Researcher: The target is a ParB/Srx family N-terminal domain-containing protein from Vibrio, possibly just one domain of it.

Target sequence: MQNHLIITDQERSDDVEIISVDKLREFYNPFSAWFELMGSPITKEEVFACIEAGEAELVFTELFTQADKFTEEQANKARKNHIKKIAYFVVNGFRDPIDVECLDSDDFRINDGNHRLCAAIILGYTHIKAYLGGFLDCAYEAELLTES

Starting binder: RIYRYNKSGDSGLTPEEAKLSHELTQSFLKTDLAGQRGVPVEEVLEEFRAFLEEKAPDASDEVREAMLNNFRVLIERRAAANGTDKIDPDKDLL

Here is the predicted structure of the unmutated complex.
């Protein structure tokens, strides 16, 4: 599995941090980001099957917050669309930093970029670009960031 | 301890308020993203302001304004990444 840092565009600002994927995963699993709608995490196998079928596509994804509003058919379609979007980023790459909220020493959540983080994990990235919000000292304590 | 929102602003939120801000932001983004397709960012911000007044009525005006600013930074960054001043939920929403 290939591990590399995504360094595609650093011209924008000093606000972008380079954070550890493995350390973030100790606190947050992006494959479970839509668990309330779907009842189970998205699997790497589902993403690979989507890629093999040539169905990777940057699509609208339902971010449903009330699972009782969706039929089983609608929920399955939403799952497929989330898988397609993750697959799209695996195949095509991505440039935009994810957005991480640092809420406590053991509580890190994604404001934006769950699909990109899933793709980074699948691609074996050791680090990812991120905007960090909240309590920055929590990120240092969790070793998401390291200073040299 | 240093308390910041995305290094781009000083929110001043307590840990509990920051958790609420995140939860309300996610709740808002998950309620009707199709209705936000093509809507100018400024209109989305006014809808979020109204949402905060409904869902966090006991928070001070100062706290709700900080939450709105956090949301503004998030939404404006995503709109800028898409090369537009409008929300496009088809590209990389959450």
């Amino acid at each position: 599995m290939q591990n590399h840092l995504i360094i595609t565009d650093q011209e924008r600002s000093d606000d972008v941090e380079i954070i550890s994927v493995d350390k973030l995963r100790e606190f947050y699993n992006p494959f479970s980001a839509w668990f309330e709608l779907m009842g189970s995490p998205i699997t790497k196998e589902e993403v690979f099957a989507c890629i093999e079928a040539g169905e990777a596509e940057l699509v609208f994804t339902e971010l449903f917050t009330q699972a009782d509003k969706f039929t089983e058919e609608q929920a399955n379609k939403a799952r497929k669309n989330h898988i397609k979007k993750i697959a799209y980023f695996v195949v095509n790459g991505f440039r935009d930093p994810i957005d991480v909220e640092c809420l406590d020493s053991d509580d890190f959540r994604i404001n934006d970029g769950n699909h990109r983080l899933c793709a980074a994990i699948i691609l074996g990235y050791t680090h990812i670009k991120a905007y960090l919000g909240g309590f920055l000292d929590c990120a240092y304590e969790a070793e998401l960031l390291t200073e040299s | 301890r240093i308390y910041r929102y995305n290094k781009s602003g000083d929110s001043g939120l307590t840990p509990e308020e920051a958790k609420l801000s995140h939860e309300l932001t996610q709740s808002f983004l998950k309620t009707d993203l199709a209705g936000q397709r093509g809507v100018p960012v400024e209109e989305v911000l006014e809808e979020f302001r109204a949402f905060l007044e409904e869902k966090a009525p006991d928070a001070s005006d100062e706290v709700r304004e900080a939450m709105l600013n956090n949301f503004r930074v998030l939404i404006e960054r995503r709109a800028a990444a898409n090369g537009t001043d409008k929300i496009d939920p088809d590209k990389d929403l959450l």

Modeller: All structures and binding outcomes here are computed predictions, not laboratory measurements.

Researcher: What does K30Y+D90L do to the binder?

Modeller: Lys30, in the first helix, lies against target Leu63 and Thr65, and Asp90, in the tail loop, against target Phe60. Predicted binding is essentially unchanged, so the starting design stays the current lead. Tyr30 meets target Phe64 instead, Leu90 finds no steady partner, and binder Gln26 loses a hydrogen bond to the target. Gains and losses may cancel.

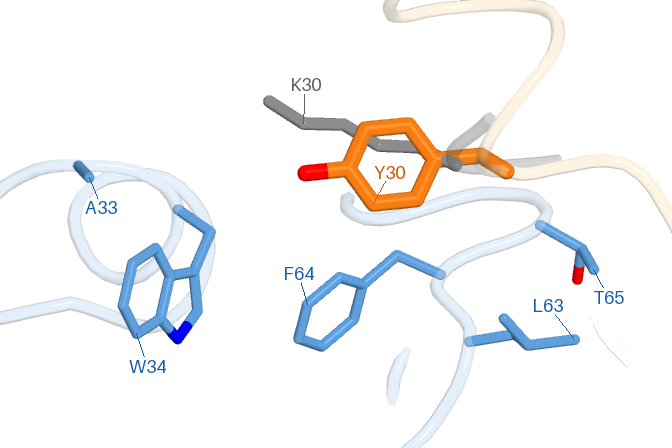
K30Y near target Leu63, Phe64 and Thr65, with the old side chain gray, the new one orange and target residues blue. In every panel, a dashed line is a polar contact in that particular model; the text counts only contacts that most of the models share.

Researcher: And Y5N, in the binder's first strand?

Modeller: Tyr5 only grazes target Glu101, Asn111, Gly133 and Gly134. Computed binding holds about level, and the swap is not kept. Asn5 brushes target Leu132 and Gly133, so the ring probably contributes little.

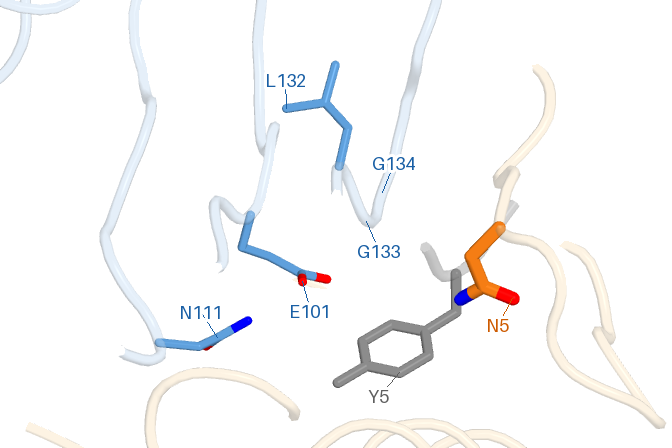
Y5N with target Glu101, Asn111 and Leu132 to Gly134.

Researcher: How about P15V+N70R?

Modeller: Pro15, in the first helix, rests on target Phe135, while Asn70, in the third, has no steady target contact. This mutant is predicted to bind far better and becomes the current lead. Val15 stays on Phe135, and Arg70 forms salt bridges with target Asp99 and Glu101. Binder Tyr3 and Lys7 also gain contacts. A long, positive side chain reaching an acidic patch is the likeliest explanation, though neither swap appears alone.

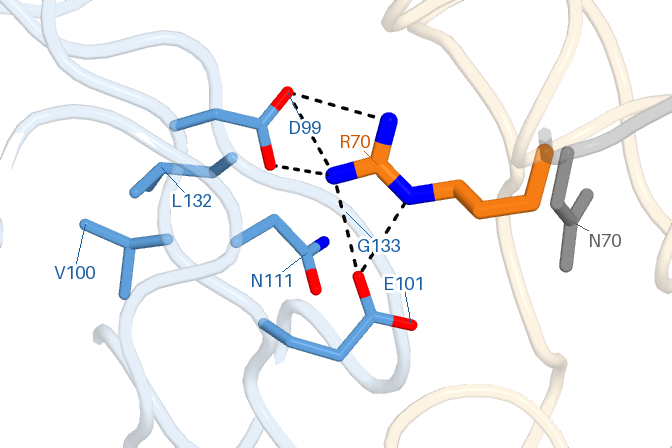
N70R with target Asp99, Glu101 and their neighbours.

Researcher: What happens with H22L in the first helix?

Modeller: His22 sits against target Leu103 and Arg109 and hydrogen-bonds to target Asn111. The swap is expected to hurt badly and is dropped. Leu22 keeps only Arg109, and binder Lys7 loses contacts too. The site seems to need a side chain that can both pack and hydrogen-bond, and leucine can only pack.

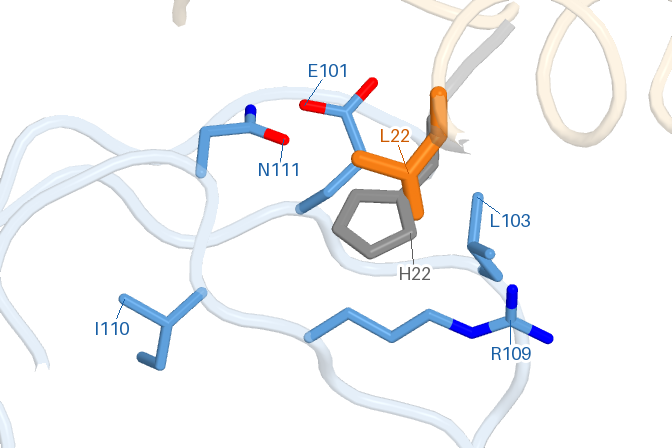
H22L with target Leu103, Arg109 and Asn111.

Researcher: And R4N in the first strand?

Modeller: Arg4 makes a backbone hydrogen bond with target Gly134 and leans on target Leu136. Predicted binding is reduced, so arginine stays. Asn4 keeps the backbone bond but loses Leu136, suggesting that arginine's long hydrocarbon stem provides useful packing.

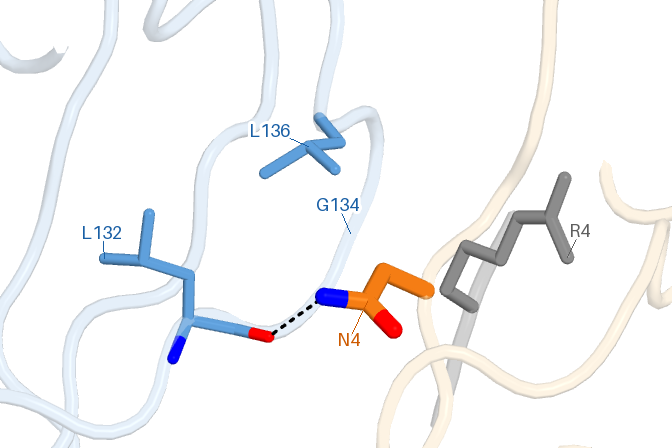
R4N with target Leu132, Gly134 and Leu136.

Researcher: What about K91Q+L93Q in the tail?

Modeller: Lys91 just skims target Leu58 and Lys85, and Leu93's backbone hydrogen-bonds to target Asp112. Computed binding goes up, making this the current lead. Gln91 nestles against target Asp112, Asn114 and His115, with hydrogen bonds to target Glu62, Lys85, Gly113 and Asn114. Gln93 now only skims Leu58 and Lys85, so the tail appears to reseat. Glutamine's amide both donates and accepts hydrogen bonds, which plausibly suits this polar pocket, but the swaps share the credit.

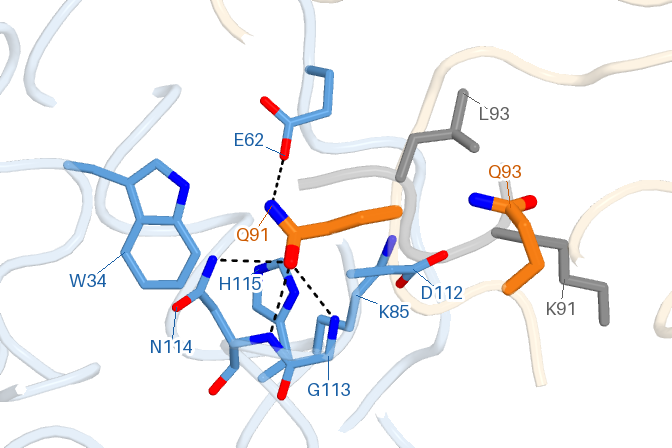
K91Q+L93Q, with the old binder laid onto the new pose, near target Glu62, Lys85 and Asp112 to His115.

Researcher: How does R4V+Q36R fare?

Modeller: Arg4 holds target Gly134 and Leu136, while Gln36, in a loop, has no lasting target partner. The mutant is expected to be a weaker binder and is set aside. Val4 loses the backbone bond and makes only glancing contact, Arg36 finds nothing, and binder Arg1 loses its salt bridge to target Glu141. The strand's grip probably loosens.

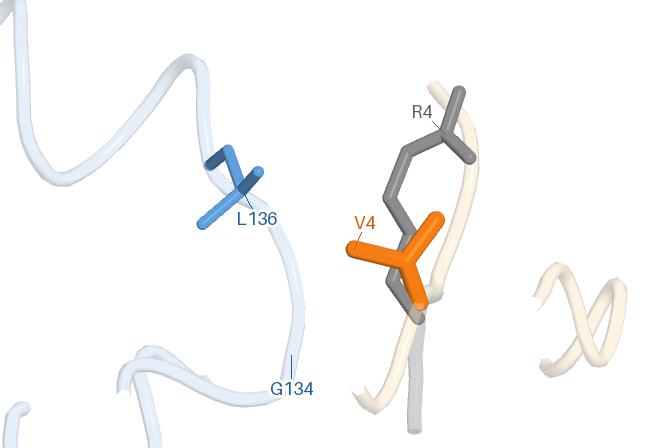
R4V with target Gly134 and Leu136.

Researcher: And R4V by itself?

Modeller: It replaces the same arginine against target Gly134 and Leu136. Computed binding goes down sharply, and the current lead stands. Val4 merely brushes target Phe135, and binder Lys7, Arg77 and Asp92 lose contacts as well. Like asparagine, valine seems too short to cover Leu136.

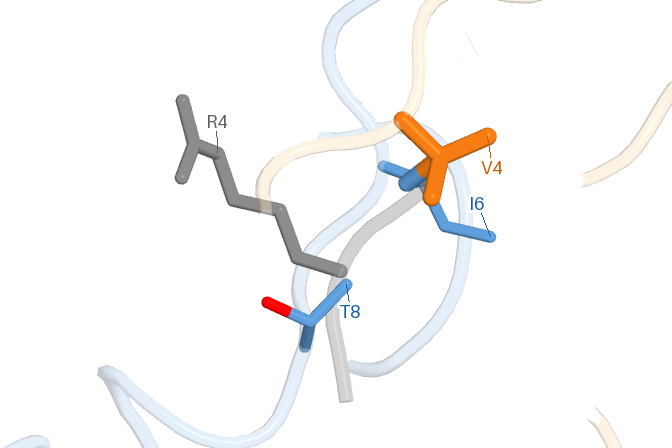
R4V, with the old binder laid onto the new pose, near target Ile6 and Thr8.

Researcher: What if the mutant is R4V+Q26M?

Modeller: Alongside Arg4, this replaces Gln26, which hydrogen-bonds from the first helix to target Asn111. It is predicted to bind worse and is not kept. Val4 again lacks a firm hold, and Met26 touches Asn111 without the hydrogen bond. The contacts don't explain why both pairs suffer less than R4V alone.

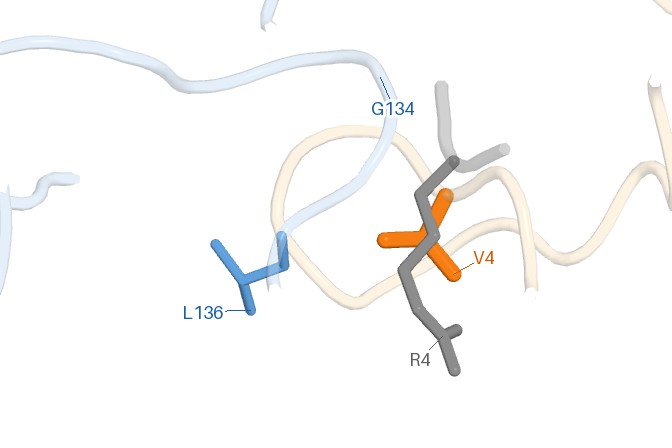
R4V with target Gly134 and Leu136.

Researcher: What does V44A do in the second helix?

Modeller: Val44 has no steady contact with the target. Predicted binding is improved, and this becomes the current lead. Ala44 makes no such contact either. Binder Lys7 regains target Asp14, while binder Arg1 and Arg77 lose contacts, so the gain has no clear interface explanation. Alanine favors helices and might help indirectly.

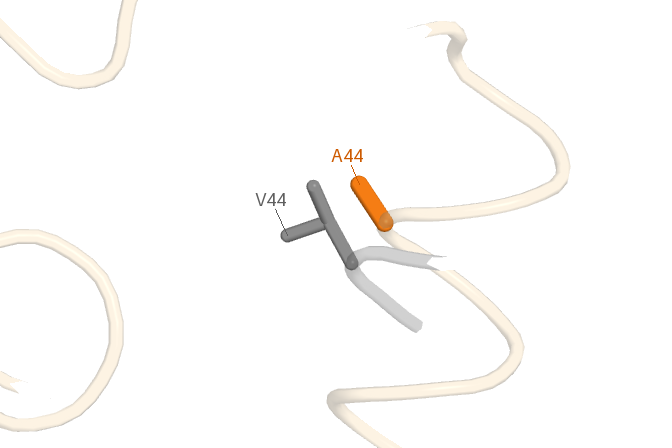
V44A, with no target residue close enough to draw.

Researcher: How about Y3S+A81G?

Modeller: Tyr3, in the first strand, hydrogen-bonds to target Glu101 and covers target Gly134 and Phe135. Ala81, in the third helix, grazes target Asp96. The pair is expected to hurt severely and is discarded. The binder shifts on the target, Ser3 keeps only Phe135, and Gly81 has no steady partner. Serine probably cannot span tyrosine's site, and glycine may also weaken the helix.

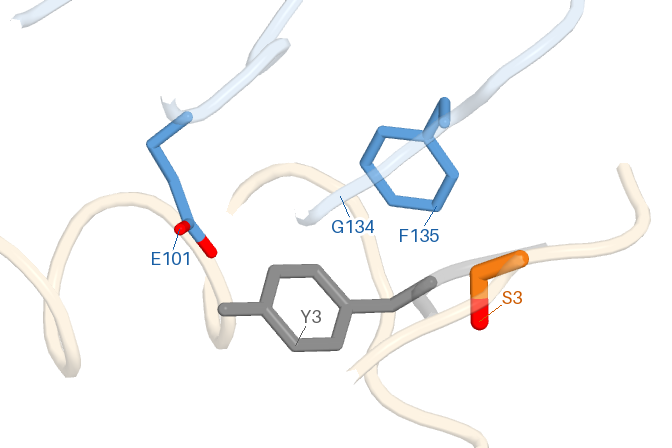
Y3S with target Glu101, Gly134 and Phe135.

Researcher: And L33T in the first helix?

Modeller: Leu33 has no lasting target contact. Computed binding goes down, so leucine stays. Thr33 has none either, and small contact changes elsewhere give no clear cause. Threonine's branching suits helices less well, which may matter.

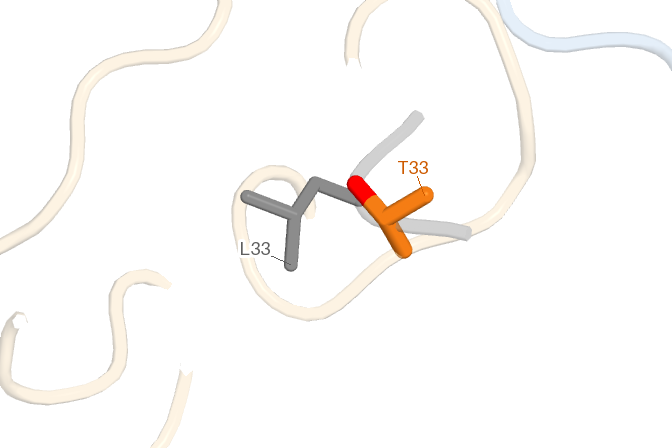
L33T, with no target residue close enough to draw.

Researcher: What comes of Y3F+Q91N?

Modeller: Tyr3 hydrogen-bonds to target Glu101, and Gln91 is bonded into the pocket around target Asn114. This is expected to be a much weaker binder, and neither swap is kept. Phe3 still covers target Gly134 and Phe135 but has no hydroxyl for Glu101. Asn91, one carbon shorter, loses the pocket's hydrogen bonds and only brushes target Asp112 and Arg116. Either loss could be responsible.

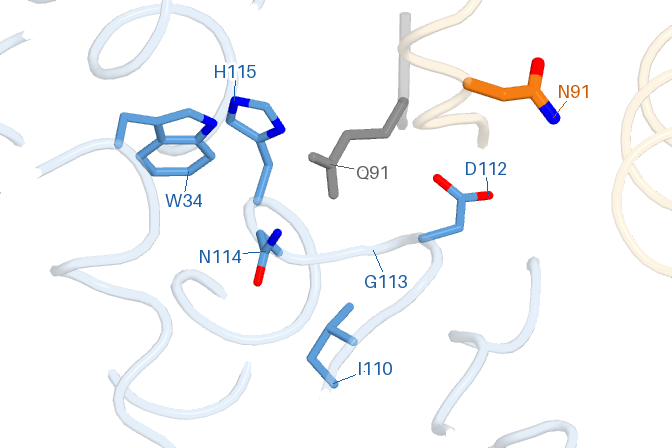
Q91N with target Trp34, Ile110 and Asp112 to His115.

Researcher: And I2M+E76M?

Modeller: Ile2, just before the first strand, lightly touches target Gly134 to Leu136. Glu76, in the third helix, skims target Leu5 and Ile7. Predicted binding is greatly reduced, leaving the current lead in place. Met2 loses steady contact, while Met76 settles against Ile7. In the tail, binder Asp88 leaves target Phe60 and binder Asp90 nears the like-charged target Glu62. These changes hardly explain so large a drop.

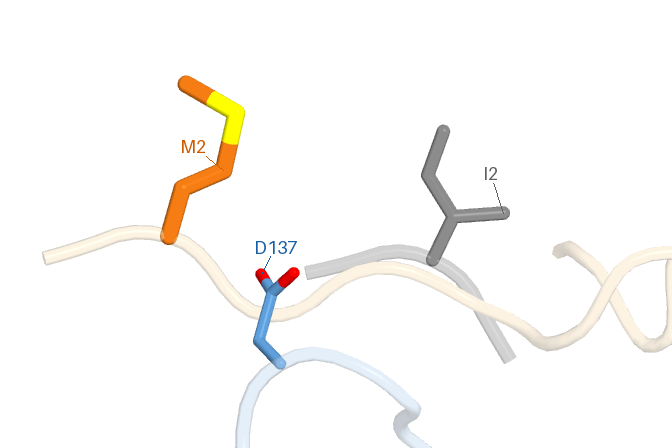
I2M, with the old binder laid onto the new pose, near target Asp137.

Researcher: What about A79T in the third helix?

Modeller: Ala79 has no steady target partner. The mutant is predicted to bind worse and is dropped. Thr79 gains no partner, binder Lys7 loses target Asp14, and the tail again loses the contact between binder Asp88 and target Phe60. A larger side chain may disturb the binder's own packing.

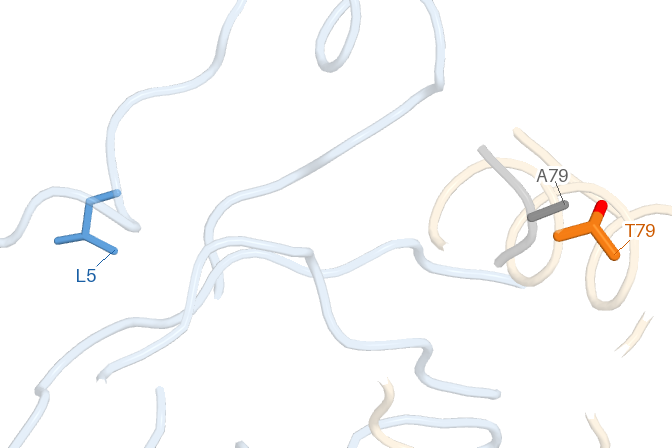
A79T with target Leu5.

Researcher: How does A79W+D90W do?

Modeller: Ala79 has no steady target contact, but Asp90 now lies against target Phe60, Thr61 and Leu63, hydrogen-bonding to Thr61 and forming a salt bridge with target Lys85. Computed binding goes down steeply, and the pair is rejected. Neither tryptophan holds the target, and binder Gln91 loses several pocket contacts. Asp90 probably helps anchor the reseated tail, a role it lacked when D90L was tolerated. Bulk at position 79 may add to the cost.

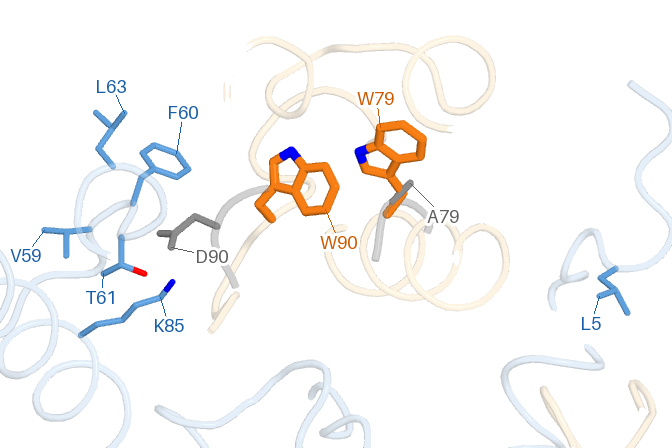
A79W+D90W with target Leu5, Val59 to Thr61, Leu63 and Lys85.

Researcher: Which design is best overall?

Modeller: The one carrying P15V+V44A+N70R+K91Q+L93Q. It is predicted to bind far better than the start, with a confidently modelled interface.

Final binder: RIYRYNKSGDSGLTVEEAKLSHELTQSFLKTDLAGQRGVPVEEALEEFRAFLEEKAPDASDEVREAMLNRFRVLIERRAAANGTDKIDPDQDQL

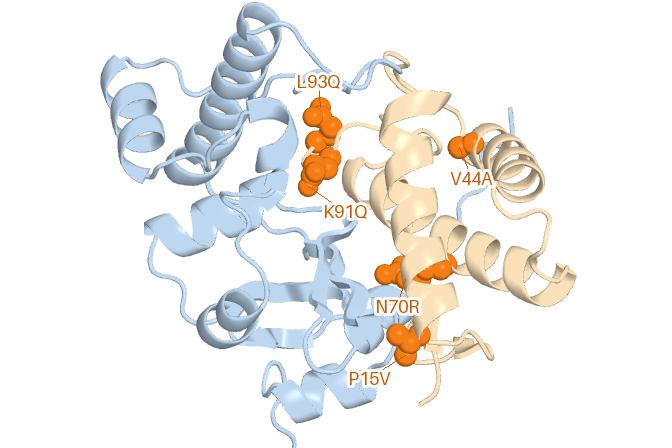
The whole final complex, with the target pale blue, the binder pale orange and side chains that differ from the start as orange spheres.

Researcher: So what does this target want from a binder?

Modeller: The predictions favor a strand laid along target Gly134 to Leu136, with the long Arg4 covering Leu136 and Tyr3 offering both a ring for target Phe135 and a hydroxyl for target Glu101. From the helices, they favor the polar ring of His22 at target Asn111 and positive charge facing acidic residues, notably Arg70 at target Asp99 and Glu101. In the tail, they favor Asp90 beside target Thr61 and Lys85, and an amide with the reach of Gln91 in the pocket from target Asp112 to His115.

They disfavor shorter side chains at binder position 4 and leucine at 22, and, less certainly because the swaps come in pairs, trimming Tyr3 or Gln91 or replacing the anchored Asp90. Even away from direct contact, they prefer alanine at binder positions 44 and 79 and leucine at 33 over the branched valine or threonine tried there.